# Fitting a helical minibinder to magnesium-dependent phosphatase-1

The binder covers a surface made mostly of loops, with a short stretch of helix, on magnesium-dependent phosphatase-1 from Basidiomycota. Aromatic, polar and charged side chains all lie within this patch.

The target sequence: MKPGSEIDLNPPLPKLVAVDLDYTLWPCWVDTHIHPPLKPTNKPGELVDKAGRKLSFFTDVPHILATLQSVGVKIAACSRTHRPDIARQALSDIRIPRKPNSSSDEQEQDLIRSIDLFDNLQIYPGSKLSHFETIQKEMKIEYKDILFFDDEPRNSEVERLGVHFMLVDDSIGLNWDTFMKGLNAWRSKQVE

The starting design, a 64-residue minibinder: DLEAFLRERAKELRDFMDAQRERAKETDPEEFMEMFPDRFEYFLQRQARAYRKFLERERRRGRR

Predicted complex (target, then binder):
Amino acid sequence: MKPGSEIDLNPPLPKLVAVDLDYTLWPCWVDTHIHPPLKPTNKPGELVDKAGRKLSFFTDVPHILATLQSVGVKIAACSRTHRPDIARQALSDIRIPRKPNSSSDEQEQDLIRSIDLFDNLQIYPGSKLSHFETIQKEMKIEYKDILFFDDEPRNSEVERLGVHFMLVDDSIGLNWDTFMKGLNAWRSKQVE
Amino acid sequence: DLEAFLRERAKELRDFMDAQRERAKETDPEEFMEMFPDRFEYFLQRQARAYRKFLERERRRGRR
Repeated sequence: MKPGSEIDLNPPLPKLVAVDLDYTLWPCWVDTHIHPPLKPTNKPGELVDKAGRKLSFFTDVPHILATLQSVGVKIAACSRTHRPDIARQALSDIRIPRKPNSSSDEQEQDLIRSIDLFDNLQIYPGSKLSHFETIQKEMKIEYKDILFFDDEPRNSEVERLGVHFMLVDDSIGLNWDTFMKGLNAWRSKQVE
Repeated sequence: DLEAFLRERAKELRDFMDAQRERAKETDPEEFMEMFPDRFEYFLQRQARAYRKFLERERRRGRR
């Protein structure tokens, strides 16, 4: 990780990074594995449900989200969950450091609700094609400028619209290595 | 090992079915039947990926 308070990402960058939630940002299906309500624990970024099940982001997710915000890339959530309420509660209750690369003392003082980092939320059952059609209408961002991370291979169908798809390994989630691979693949198509 | 792998798969299935049973109590039957096939297919794809990862680990052990 480079020294400083932000990632040194050079253009070109996509205008929007879209992410799935379940098994992309956190290691569960909130509509299947979570018994609401969720509550924070005494561990930063960790929630617990009524049955004692824990929920937190995959390790690199907080850094990735904060970095995208710091470099001005818009962030959208695209989730097919049948419990939008649980997903929104989780995003609201998981607080993460606003600044990438901050010290642990600074991190404790400057936390933000994760949901506040998202510029658009498409969280409801249905096809990802519908999610992206709505995102395009609301945000006025061309499909070719959207990079999408999702753990389900079938959701690569969004490439029919022109959205750039990067598959996430559901056992590790959206980690830095996968994020950079997706970004570089998107970049390679812009040069051509 | 195979026994541990199968035990983990059984737990995943039980968790999945328990959640679907609770969902069925809270959801209109027609709406649930529209939802369930999609979730079950996704669940199966996850188990298939876990199985492939298990086979790859066993193949690496056999190469030593």

All structures here are predicted, and the binding outcomes are computed from them, not measured. Each mutant is made from, and compared with, the best design so far, called the baseline.

## The two binder helices

The first replacement is F16S, in binder helix 1, and it is predicted to bind worse. Serine removes a large hydrophobic ring, but the model cannot place either this mutant or the starting design reliably on the target, so no contact explains the loss.

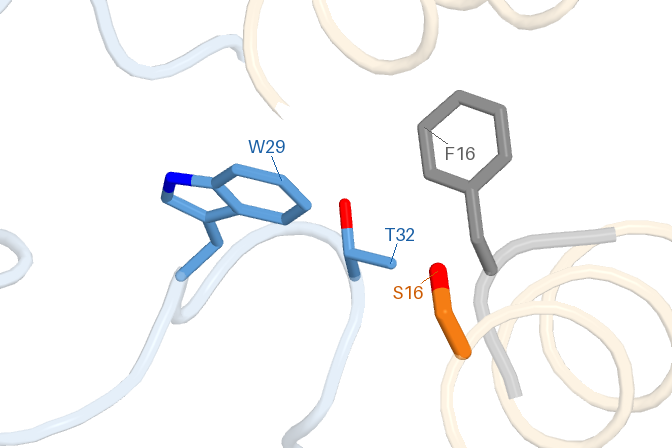
F16S with target W29 and T32, the old side chain in gray, the new one in orange and target residues in blue. Here and below, any dashes link polar atoms that lie close in one sampled model; some don't hold up in repeat predictions, and the text doesn't count them.

A19R, in the same helix, is less likely to bind, by the model. A methyl group gives way to a long, charged side chain. With the binder's position still uncertain, the cause is unknown.

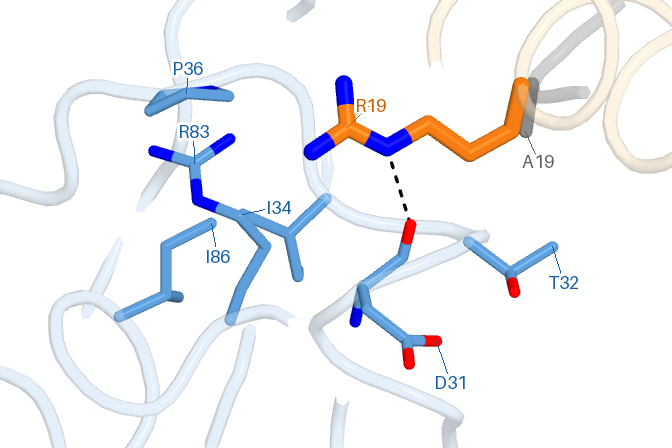
A19R with target residues including D31, T32 and R83.

Combining D15Y and E22Y in helix 1 with M35H in helix 2 gives a mutant that is inferior by the score. Two acids become aromatic and a methionine becomes more polar, yet no dependable binding mode emerges, and no one replacement can be blamed.

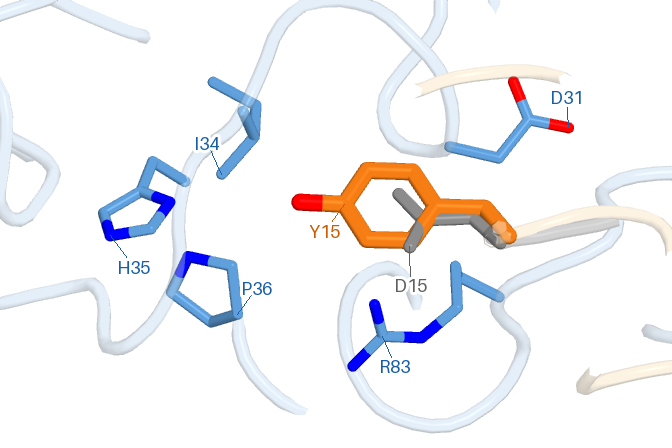
D15Y near target D31, I34 and H35, with the old binder laid onto the new pose.

M35T scores about the same as the baseline. The shorter, branched threonine leaves the docking unresolved and is not kept.

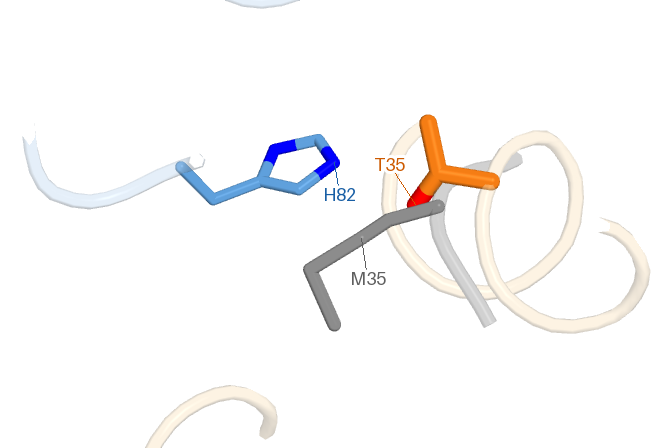
M35T beside target H82.

Together, D38L, E41D and F43I in helix 2 are computed to be unfavorable. They remove a charge, shorten an acid and take away a ring. Without a trustworthy complex, contacts offer no explanation.

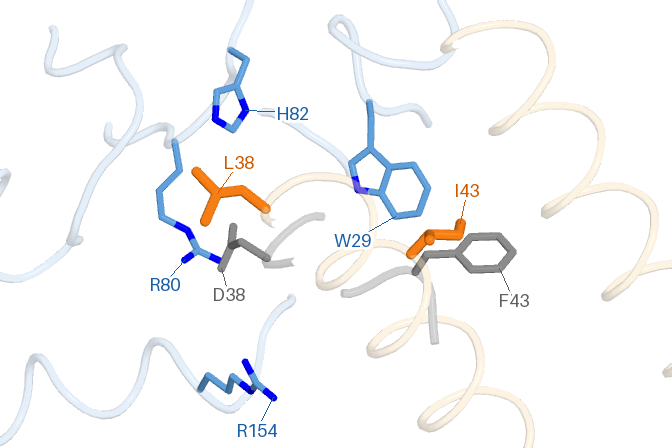
D38L and F43I with target W29, R80, H82 and R154.

With M35N, predicted binding is essentially unchanged. Like threonine, the neutral, polar asparagine fails to settle the binder's position, and the starting design remains the baseline.

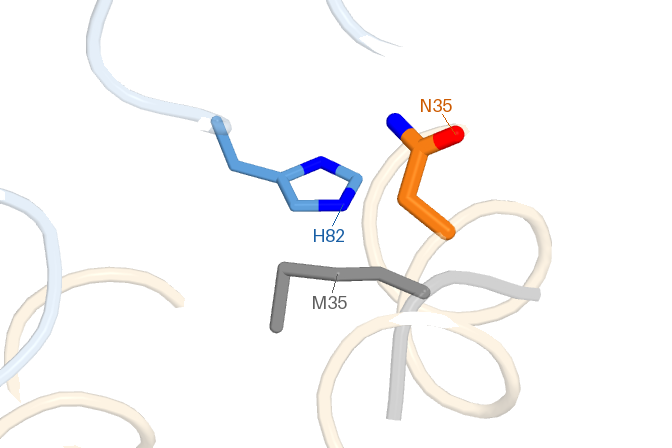
M35N beside target H82.

## The target loop around W29 and T32

F43Y, in helix 2, is predicted to bind better and becomes the baseline. The model now places the binder with confidence, with its Y43 resting against target W29. Tyrosine keeps a flat ring suited to tryptophan and adds a hydroxyl, which may suit a partly exposed site. No hydrogen bond from that hydroxyl to the target appears, however, so the contacts do not fully explain the gain.

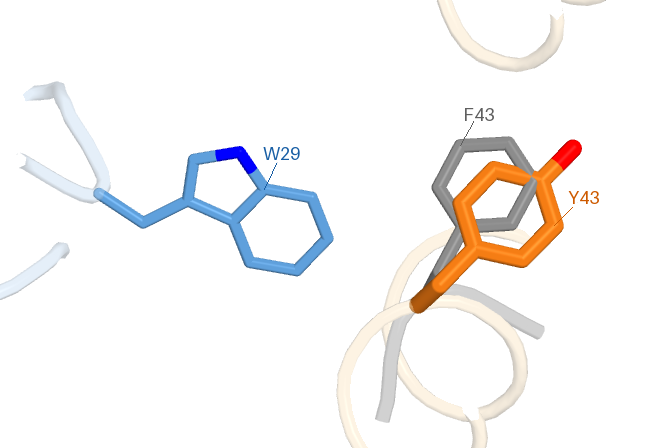
F43Y beside target W29.

R23M, in helix 1, is superior by the score and is carried forward. The arginine made a hydrogen bond to the backbone of target D31, whereas methionine only grazes target H82. Elsewhere, binder R39 gains a hydrogen bond to target T32, and binder Y42 loses its packing against target D151. Since methionine itself touches so little, the benefit may come from how its neighbors settle.

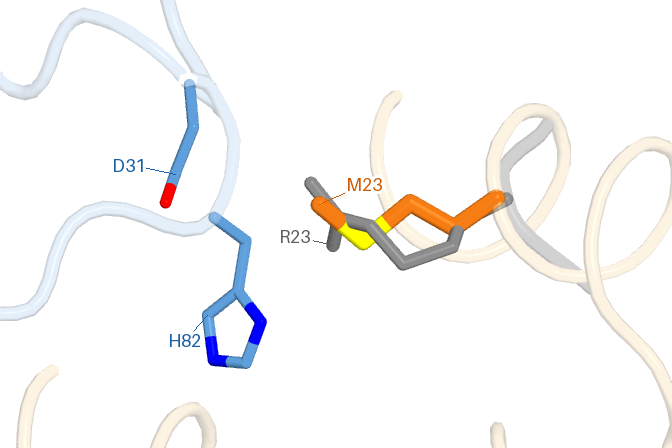
R23M with target D31 and H82.

The model rates Q20M, also in helix 1, far less likely to bind. The glutamine had no consistent target contact, while methionine brushes target W29 and T32, and the binder shifts. New contacts form, including a hydrogen bond from binder E26 to target H35, but binder A19 leaves target T32 and binder R39 leaves target H82. The new placement is presumably a poorer fit. Even a residue without a steady partner can influence the whole interface.

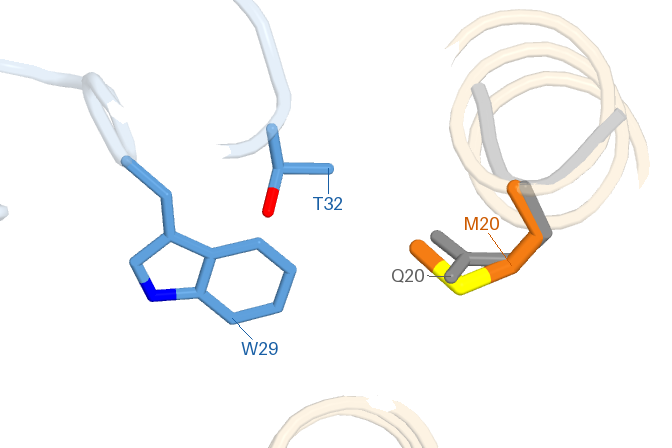
Q20M with target W29 and T32, with the old binder laid onto the new pose.

## Helix 2 and the target surface from W29 to D170

D38Y is computed to be highly unfavorable. In the baseline, binder D38 forms salt bridges with target R80 and R154. Neutral tyrosine cannot make them, and the mutant has no reliable placement. In this background, the binder probably depends on an acid facing those arginines.

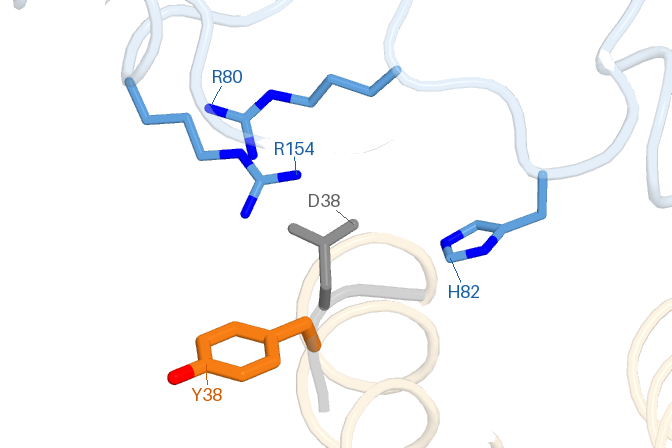
D38Y with target R80, H82 and R154, with the mutant laid onto the earlier design's pose.

Predicted binding is far worse with R49P. The arginine formed salt bridges with target D151 and D170, and the mutant no longer docks convincingly. Proline removes the positive charge and also tends to break a helix, because it lacks a backbone amide hydrogen. Either effect could account for the loss.

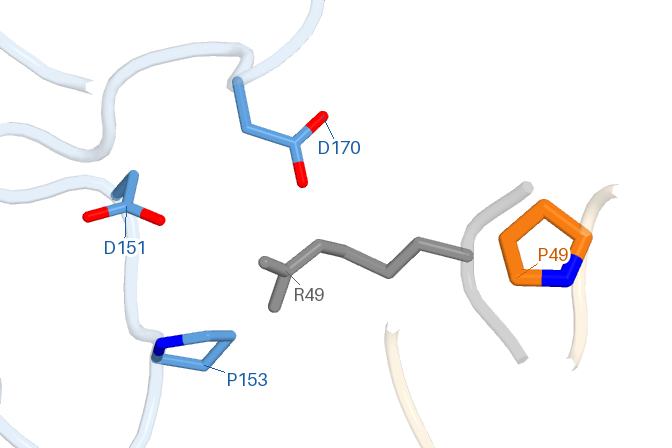
R49P with target D151, P153 and D170.

A mutant carrying D15S, E41V and R46K is greatly inferior by the score. Before these replacements, binder D15 lay against target H33, and binder E41 lightly touched target R154. Binder R46 packed against target Y23, hydrogen-bonded to it and formed a salt bridge with target D170. Afterward, the binder's position is uncertain. Lysine keeps the charge but lacks arginine's flat, multiply bonding tip, which makes R46K a plausible cause, although no mutant isolates it.

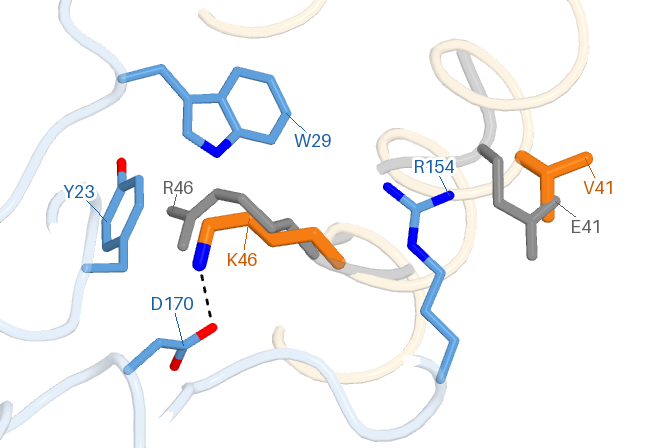
R46K and E41V with target Y23, W29, R154 and D170.

Y43W is predicted to bind worse. Both rings lie against target W29, so the contact differences are elsewhere. Binder E12 gains a hydrogen bond to target H33, and binder Y42 and R46 gain packing. However, binder F16 loses its packing against target W29, and the salt bridges from binder D38 to target R154 and from binder R39 to target D31 break. The larger ring may disturb its surroundings more than it helps. The baseline still carries only F43Y and R23M.

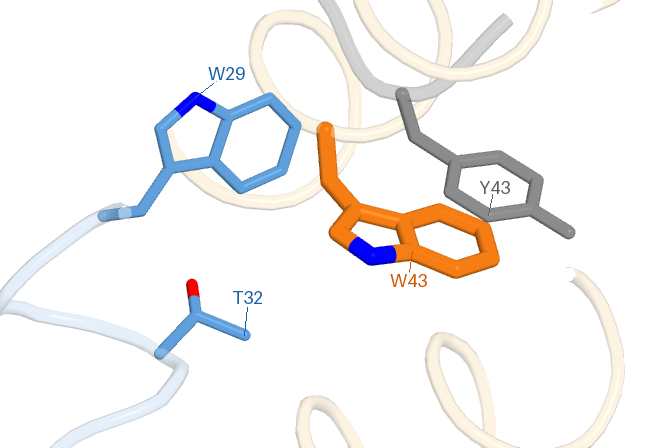
Y43W with target W29 and T32.

M35D, D38Y and Y42R together make a mutant far more likely to bind, by the model, and all three enter the baseline. Binder M35 lay against target H82, whereas D35 forms a salt bridge with target R154. Binder position 38 gives up its salt bridges, and its new tyrosine packs against that same arginine. Binder R42 keeps the old tyrosine's packing against target W29 and E152, hydrogen-bonds to the backbone of target D151, and adds salt bridges with target D151 and D170.

The binder also shifts. Its E12 gains a hydrogen bond to target H33 and its M23 settles against target H82, while its R39 loses bonds to target D31 and T32.

Why is D38Y tolerated here when it is so unfavorable alone? A reasonable inference is that D35 takes over as the acid facing target R154, while R42 matches the nearby target acids. The credit belongs to the combination, since neither M35D nor Y42R is tested alone.

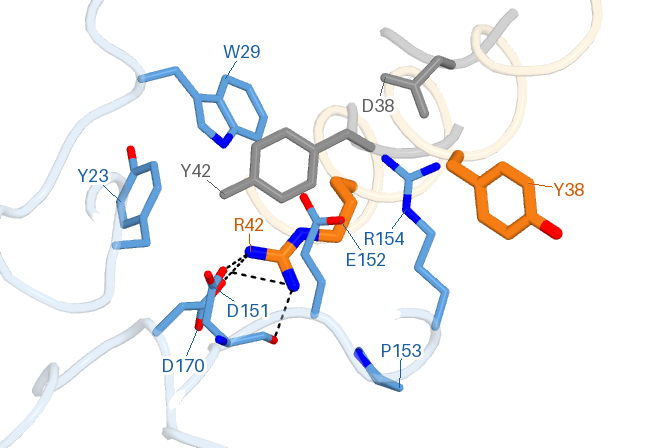
Y42R and D38Y with target residues including W29, D151, R154 and D170.

## Helix 1 beside target T32

A19S makes little difference to the score and is not kept. Serine preserves alanine's packing against target T32 and adds a hydrogen bond to it. Binder R39 gains packing against target W29 and a salt bridge with target D31, while binder R42 loses its packing against target E152. These changes may cancel, and a new hydrogen bond often just replaces one made with water.

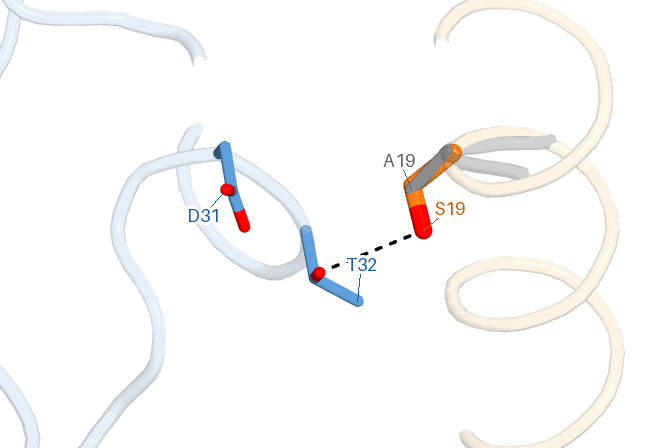
A19S with target D31 and T32.

F16Y is computed to be roughly neutral, so the baseline stands. Phenylalanine only skims target W29 and T32, while tyrosine sits more fully against W29. Binder R39 and R42 exchange contacts just as they do with A19S, and again the added contacts bring no clear predicted advantage.

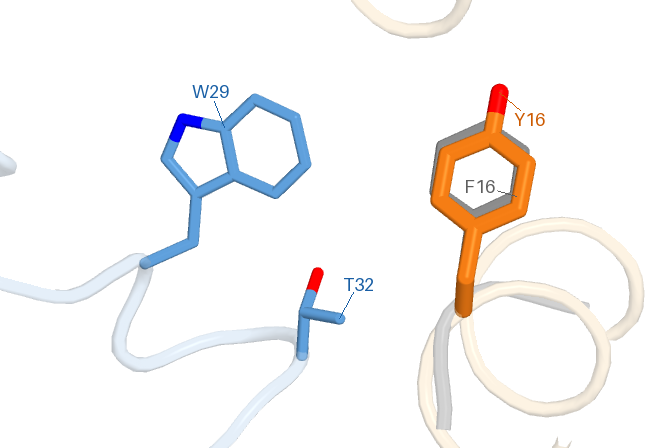
F16Y with target W29 and T32.

## The whole interface

The best design carries R23M, M35D, D38Y, Y42R and F43Y. It is predicted to bind far better than the start, with a confidently modelled interface.

Its sequence: DLEAFLRERAKELRDFMDAQREMAKETDPEEFMEDFPYRFERYLQRQARAYRKFLERERRRGRR

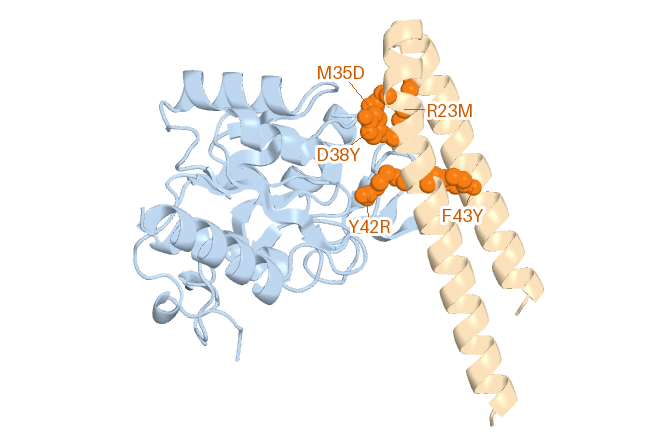
The final complex, with the target pale blue, the binder pale orange and side chains that differ from the start as orange spheres.

The predictions favor a row of arginines along binder helix 2, at positions 42, 46 and 49, all reaching target D170. R42 also pairs with target D151, and R46 lies against target Y23 and W29. They also favor an acid facing target R154, supplied at binder position 35 in the best design, with tyrosine at 38 packing alongside. At binder position 43, tyrosine is preferred to phenylalanine or tryptophan.

On binder helix 1, the favored design has glutamate at 12 bonding to target H33, a small side chain at 19 against target T32, and methionine at 23 against target D31 and H82.

The predictions argue against serine at binder position 16, arginine at 19, methionine at 20 and proline at 49, and against removing the acid that faces target R154 without supplying another.